# Recognition of a DUF3291 domain-containing protein by a minibinder

The surface covered on the target, a DUF3291 domain-containing protein from Actinomadura, combined an exposed β-strand edge with a largely nonpolar helical patch bordered by charged side chains. A 63-residue minibinder lay across it. All structures and outcomes described here came from computation, and none was measured.

Target sequence: MRIWRTHWTRGPVAAEGTVLVSVTDFTGRARDFPAIYKAGMDLRRAWPDMEGAVGLWLWASPGRRRTGSVSVWRGEADLLRFVGWKPHVAIMRRFRDRGTLVSHTWETDDFAPPTTWARAEELLTGTRRPPLTATSGGRSG

Starting binder: DFEEGLKYYFSKDPSLLEELEKHDVKVVYASKDFIVVRKKDGTSYTFYRPKDLKRFVDELKKQ

Computed backbone of the complex, before any changes:
């Protein structure tokens, strides 16, 4: 599966200690793909001021009609605040019957963008390792 | 809000919540707009309607 991604977009928070990674994976109809990807790009404009966010990538695999994000958060409360944030909820409502959304989360205290992306890509391509394996190390692992 | 979301998805069939708990699936977000549930392995699913959640629960029961 070929995946295209954005550059790392920084949020206002530096990674310190344990962070939460969230990978979202939306599968939709071909006709909706440009619109849902653009909606993600519009939300990304808020990232410099996104409370609790360390950063984010957006990704797309147009041939598979899949698109989503890999976002990194100081903690779960910050992710859930974003999930309930009105502009995000509006996008969820707009596309509510147009596809399937699956997400993956894990914690790491050894955050680095290249290794985080590599694990996300493994999950998205189906070559993933178990979430709690020793590949990331650290005390919460 | 979360309590209203729980009522929206579970009031007509409270057994759905019991089945989620039996399979170690947590409700991590709920509102009238959508619900998010998370399995023990960290995989999450988003549903917009109670019937879609029920379908997911029915699949859990087959395992």
């Amino acid at each position: 599966m070929r995946i295209w991604r954005t550059h790392w977009t920084r949020g206002p928070v530096a990674a310190e200690g344990t962070v939460l990674v969230s990978v979202t994976d939306f599968t939709g109809r071909a006709r909706d793909f440009p619109a849902i990807y653009k909606a993600g790009m519009d939300l990304r404009r808020a990232w410099p001021d996104m409370e609790g966010a360390v950063g984010l990538w957006l990704w797309a695999s147009p041939g598979r009609r899949r698109t989503g994000s890999v976002s990194v958060w100081r903690g779960e409360a910050d992710l859930l605040r974003f999930v309930g944030w009105k502009p995000h909820v509006a996008i969820m409502r707009r596309f509510r019957d147009r596809g399937t959304l699956v997400s993956h989360t894990w914690e790491t205290d050894d955050f680095a963008p290249p290794t985080t992306w590599a694990r996300a890509e493994e999950l998205l391509t189906g070559t993933r390792r178990p979430p709690l394996t020793a590949t990331s190390g650290g005390r919460s692992g | 809000d979360f309590e209203e979301g729980l009522k929206y998805y579970f009031s007509k069939d409270p057994s759905l919540l019991e089945e989620l708990e039996k399979h170690d699936v947590k409700v991590v977000y709920a509102s009238k707009d959508f619900i998010v549930v998370r399995k023990k392995d960290g995989t999450s699913y988003t549903f917009y309607r109670p019937k879609d959640l029920k379908r997911f629960v029915d699949e859990l029961k087959k395992q």

The binder's third strand paired with the target's strand, Gly42 with target Thr105 and Ser44 with target Ser103. Binder Tyr29, Phe34 and Tyr48 covered the helical patch, while Asp33, Arg38 and Arg49 formed salt bridges with target Arg93, Glu76 and Asp97, respectively. Each trial altered the parent sequence, meaning the best design up to that point.

## Trial 1: p.Thr43Asp

With p.Thr43Asp, predicted binding was weaker. The threonine, in the binder's third strand, had only grazed target Val102, Ser103 and His104. Aspartate rested against His104, but the pose shifted: binder Gly42 lost its hydrogen bonds to target Thr105, and binder Ser44 switched its backbone pairing from Ser103 to Thr105. This slip in strand register may explain the loss.

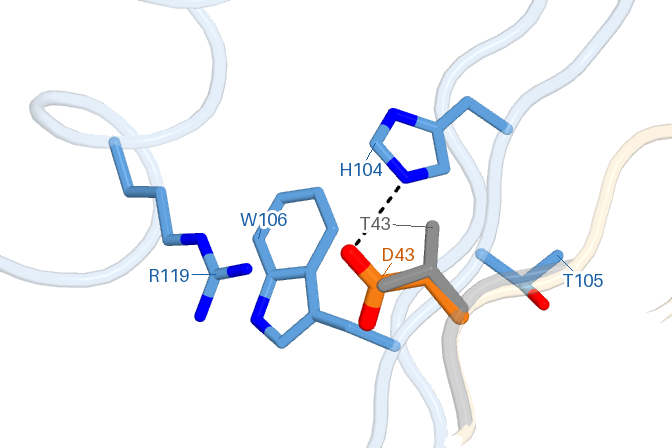
The p.Thr43Asp site near target His104 and Thr105, with the old binder laid onto the new pose, the old side chain gray, the new one orange and target residues blue. In every panel, a dashed line is a polar contact in that particular model; the description keeps to bonds found in a majority of the models.

## Trial 2: p.Asp33Gly

The loop change p.Asp33Gly scored far below the parent sequence. Aspartate had touched target Val89 and formed a salt bridge with Arg93, whereas the glycine variant could not be placed reliably on the target. Removing the charge and loosening the loop may both have contributed.

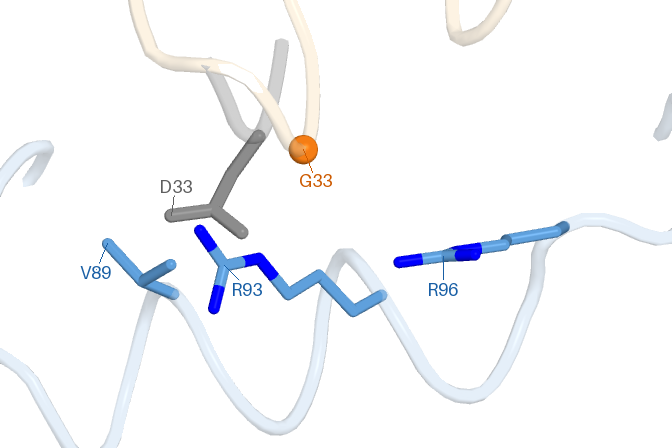
The p.Asp33Gly change beside target Val89, Arg93 and Arg96.

## Trial 3: p.Tyr48Trp

Predicted binding became stronger with p.Tyr48Trp, and the change was kept. In the loop after the binder's third strand, both side chains hydrogen-bonded to the backbone of target Met92 and lay against Met92 and Arg96. The larger indole probably filled this site more fully while still supplying a hydrogen-bond donor.

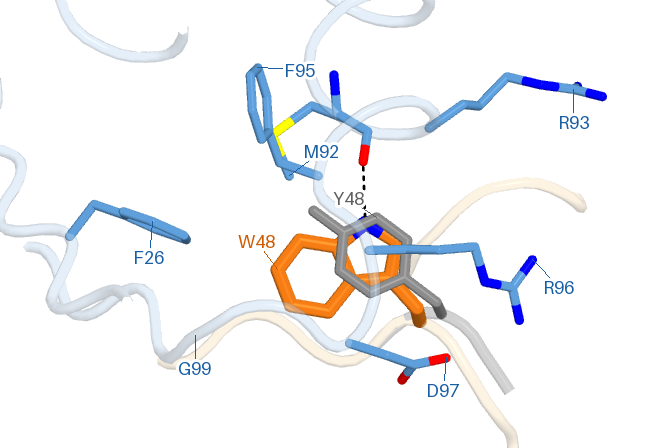
The p.Tyr48Trp change among target Phe26, Met92, Phe95 and Arg96.

## Trial 4: p.Ser44His

Introducing p.Ser44His made predicted binding much weaker. Serine had touched target Ser103 and paired with its backbone, while histidine leaned on Thr105 instead. The shifted binder gained contacts, including Val28 with target Leu80, but these apparently could not offset the disturbed strand pairing.

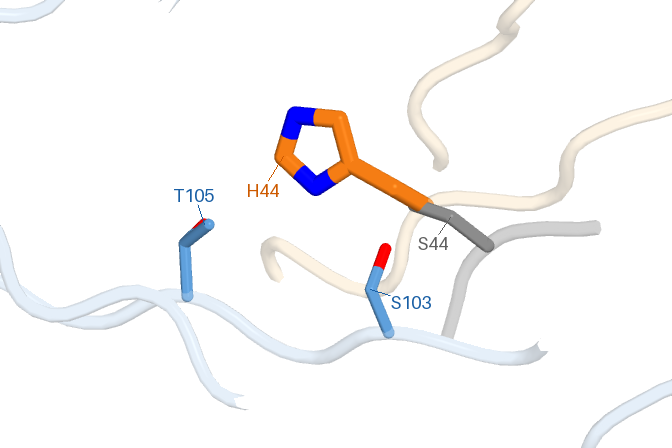
The p.Ser44His change opposite target Ser103 and Thr105.

## Trial 5: p.Arg49Ser

The p.Arg49Ser variant scored above the parent sequence and replaced it. The loop arginine had formed a salt bridge with target Asp97, whereas serine made no lasting contact. As the pose adjusted, binder Trp48 gained a backbone hydrogen bond to target Arg96. The shorter side chain may have let its neighbor settle, outweighing the lost ion pair.

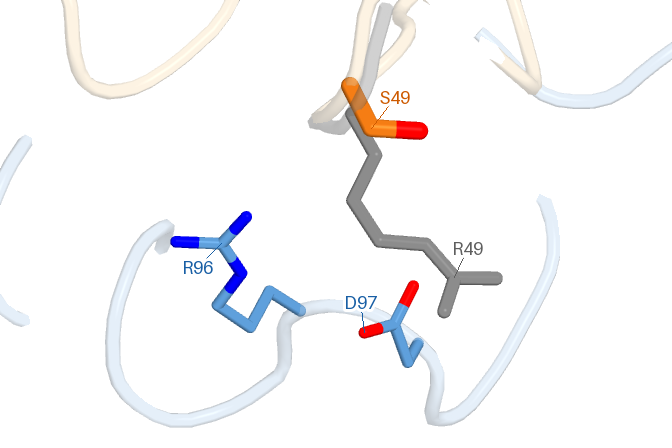
The p.Arg49Ser change near target Arg96 and Asp97.

## Trial 6: p.Val36Ile

On the parent sequence now carrying p.Tyr48Trp + p.Arg49Ser, p.Val36Ile gave far weaker predicted binding. Valine, in the binder's second strand, had made no consistent target contact, and isoleucine just reached target Val83. The binder moved, separating Thr46 from target Leu101 and breaking the hydrogen bond from Trp48 to target Met92. The extra carbon may have acted as a wedge.

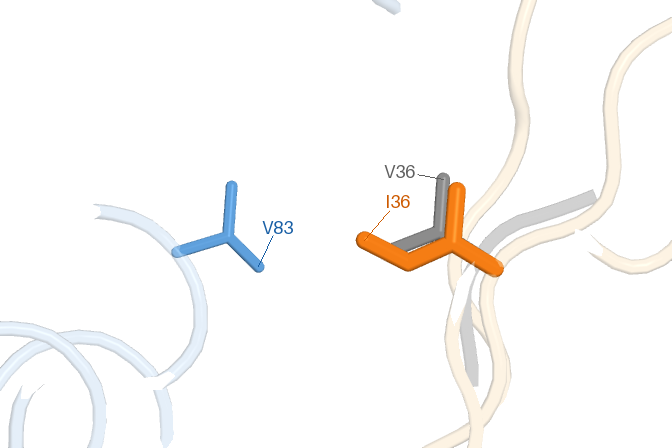
The p.Val36Ile change next to target Val83.

## Trial 7: p.Ser44Thr

The design with p.Ser44Thr scored far below the parent sequence. Threonine preserved the backbone bond to target Ser103, but in the shifted pose binder Tyr45 left target Val102, and binder Thr46 no longer paired with Leu101. Although β-branched residues generally suit strands, there seemed to be little room for a branch here.

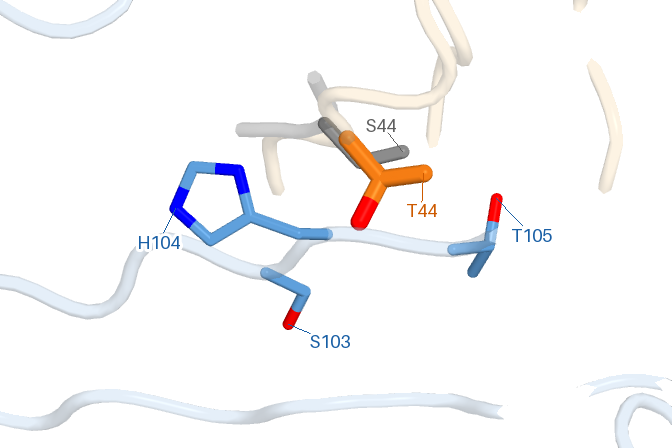
The p.Ser44Thr change alongside target Ser103, His104 and Thr105.

## Trial 8: p.Phe34Met

Much weaker predicted binding followed p.Phe34Met. From the binder's second strand, phenylalanine had spanned target Val83, Val89 and Met92, of which methionine retained only Val83. Hydrogen bonds from binder Thr46 to target Leu101 and from binder Trp48 to target Met92 also disappeared. A flexible chain was apparently a poor substitute for a broad, rigid ring on this patch.

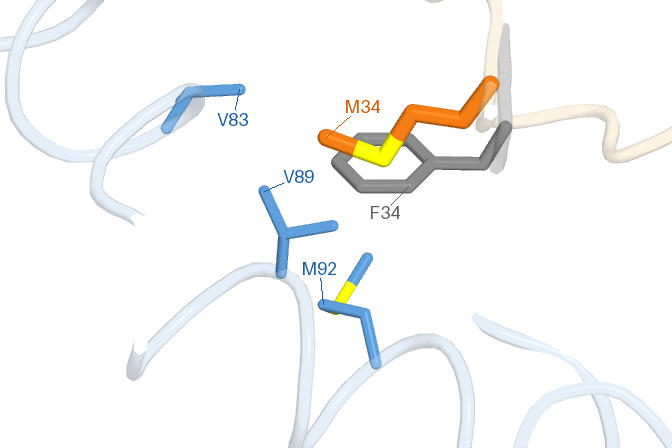
The p.Phe34Met change facing target Val83, Val89 and Met92.

## Trial 9: p.Arg38Lys

With p.Arg38Lys, the design fell far below the parent sequence. Either residue at this second-strand position formed a salt bridge with target Glu76, so charge alone was insufficient. Binder Thr46 lost its backbone pairing with target Leu101. Arginine's reach and flat guanidinium group may have mattered, though the contacts did not fully explain so large a drop.

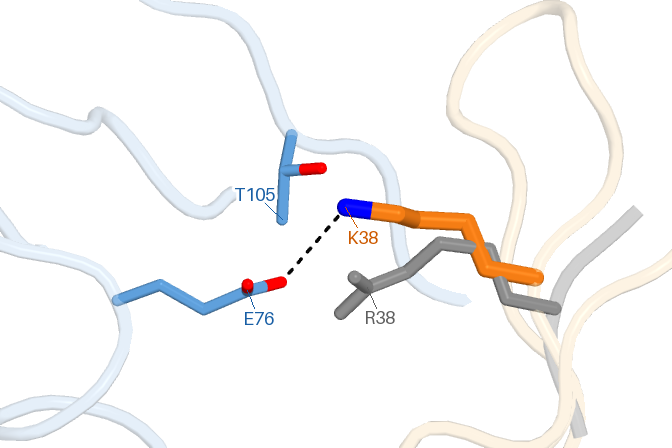
The p.Arg38Lys change with target Glu76 and Thr105.

## Trial 10: p.Thr46Val

The change p.Thr46Val weakened predicted binding. Threonine, in the binder's third strand, had touched target Leu101 and paired with its backbone. Valine, similar in shape but lacking the hydroxyl, met target Met92 instead, and binder Trp48 lost its hydrogen bonds. The more hydrophobic side chain may have drawn the strand toward the helical patch.

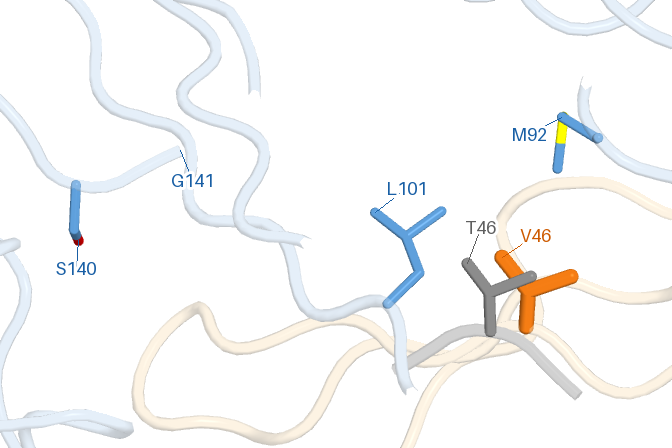
The p.Thr46Val change near target Met92 and Leu101.

## Trial 11: p.Phe47Leu

The p.Phe47Leu variant scored below the parent sequence. Neither side chain at this third-strand position engaged the target consistently, yet the pose moved. Binder Gly42 lost its pairing with target Thr105, and binder Phe34 its contact with Val89. The phenylalanine may have supported the interface from within the binder's fold.

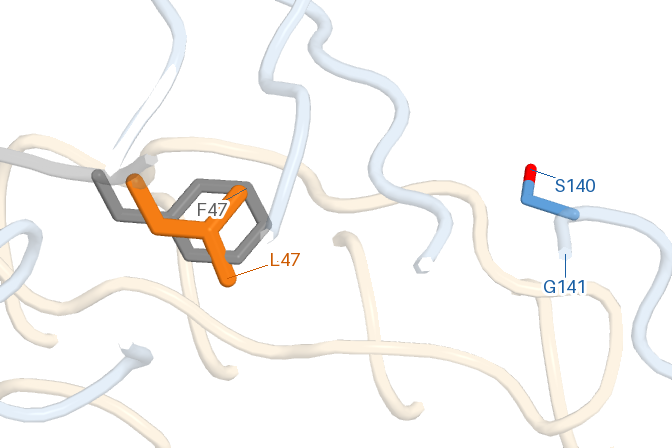
The p.Phe47Leu change with target Ser140 and Gly141.

## Trial 12: p.Trp48Phe

Predicted binding was weaker after p.Trp48Phe. Phenylalanine still lay against target Met92 and Arg96, but its ring offered no donor to the Met92 backbone. The backbone bond to Arg96 vanished too, as did the pairing of binder Thr46 with target Leu101. This suggested that aromatic packing was only part of tryptophan's contribution.

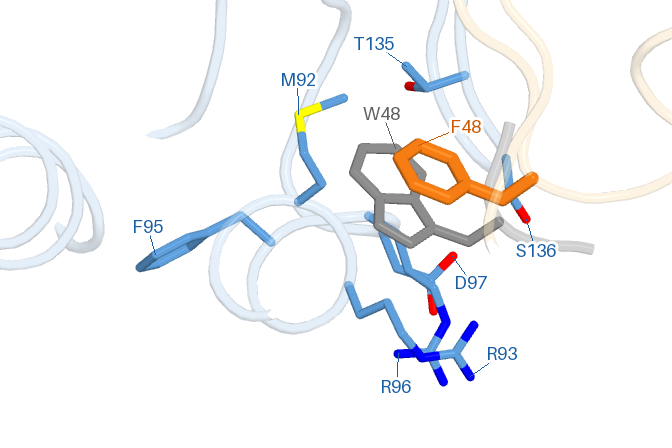
The p.Trp48Phe change beside target Met92, Arg93 and Arg96.

## Trial 13: p.Trp48Met

At the same position, p.Trp48Met scored far below the parent sequence. Methionine kept contact with target Met92 and Arg96 and gave up the same hydrogen bonds as phenylalanine. Its larger penalty plausibly reflected the additional loss of a flat ring.

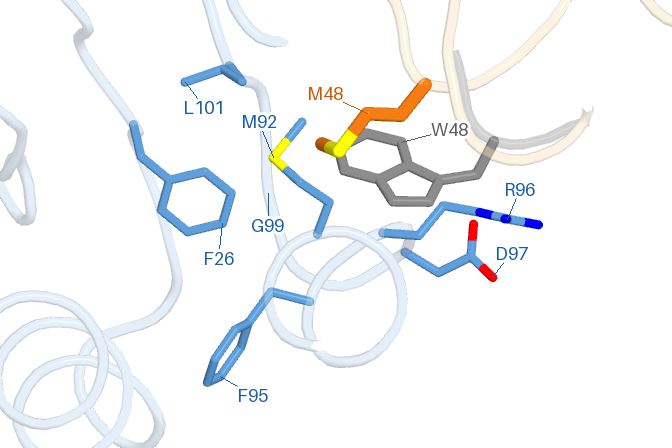
The p.Trp48Met change among target Phe26, Met92, Arg96 and Leu101.

## Trial 14: p.Asp41Met

For p.Asp41Met, predicted binding was much weaker. The aspartate, in a binder loop, had no persistent target partner, while methionine reached target Thr133. That added contact did not explain the result, although aspartate often stabilizes turns and may have done so here.

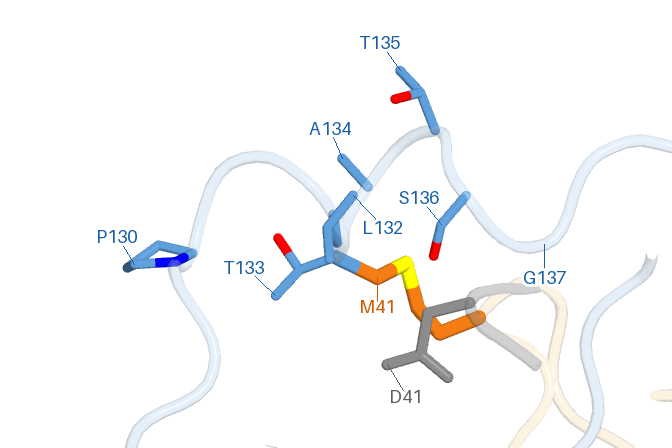
The p.Asp41Met change near target Pro130, Leu132 and Thr133.

## Trial 15: p.Ser44Gly

The change p.Ser44Gly strengthened predicted binding and was carried forward. Glycine maintained the backbone pairing with target Ser103, and binder Arg38 gained a hydrogen bond to target Thr105. Glycine is usually costly in a strand, but here removing the side chain may have made room for the arginine, consistent with the penalties for histidine and threonine.

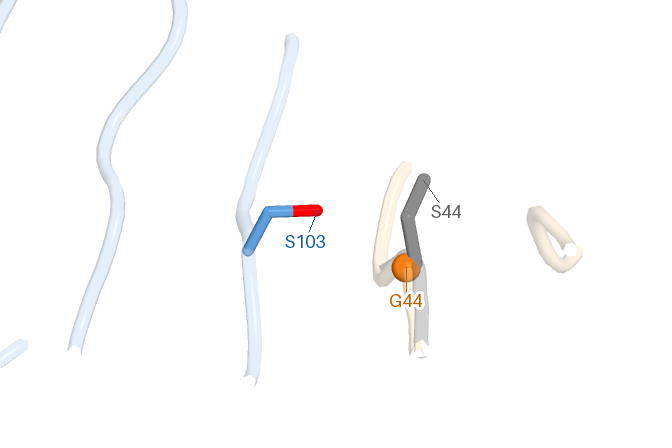
The p.Ser44Gly change opposite target Ser103.

## Trial 16: p.Gly44Tyr

The p.Gly44Tyr variant scored far below the new parent sequence. In place of glycine's backbone bond to target Ser103, tyrosine hydrogen-bonded to target Glu76 and pressed against Glu76 and Thr105. The binder adopted a different pose, probably because the ring could not fit the earlier arrangement.

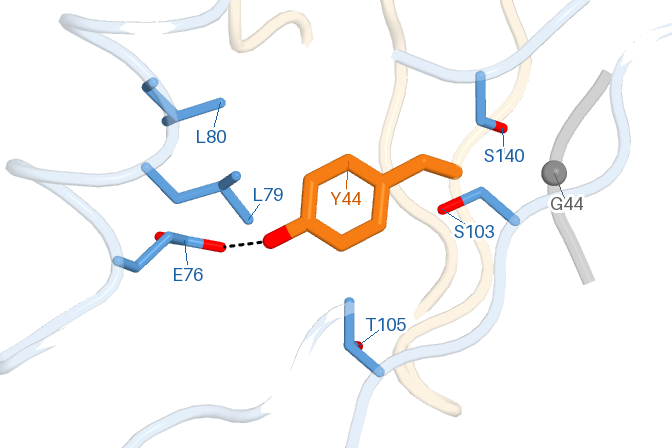
The p.Gly44Tyr change with target Glu76, Ser103 and Thr105.

## The design with p.Ser44Gly + p.Tyr48Trp + p.Arg49Ser

The best design carried p.Ser44Gly + p.Tyr48Trp + p.Arg49Ser. It scored far above the starting binder, and its interface was predicted with confidence.

Final binder: DFEEGLKYYFSKDPSLLEELEKHDVKVVYASKDFIVVRKKDGTGYTFWSPKDLKRFVDELKKQ

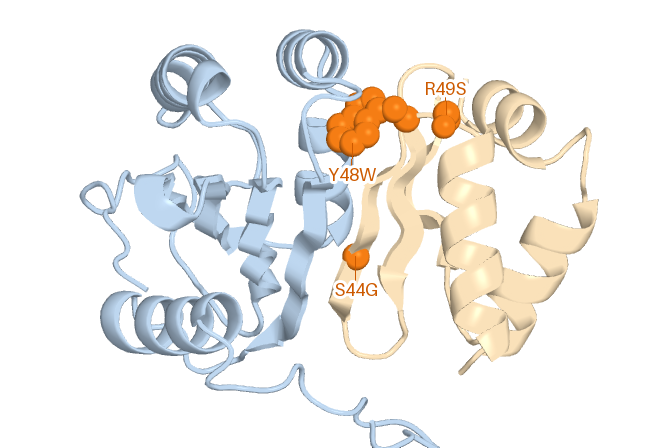
The whole final complex, with the target pale blue, the binder pale orange and side chains that differ from the start as orange spheres.

## What the target asked of a binder

The predictions favored a strand held in register, with binder Gly42, Gly44 and Thr46 paired to target Thr105, Ser103 and Leu101. Among the residues tried, binder position 44 did best with no side chain, and position 46 with threonine. The helical patch favored aromatic residues: binder Phe34 across target Val83, Val89 and Met92, and binder Trp48 against Met92 and Arg96, where it joined packing to hydrogen bonding.

At the margins, the predictions favored binder Asp33 opposite target Arg93, and binder Arg38 reaching target Glu76 and Thr105. At binder position 49, a small serine was preferred to a salt-bridging arginine. They argued against added bulk at binder positions 36 and 44, and against the replacements tried at Asp41, Thr43 and Phe47, however little those residues touched the target. Above all, they disfavored new contacts gained at the expense of the existing backbone pairing.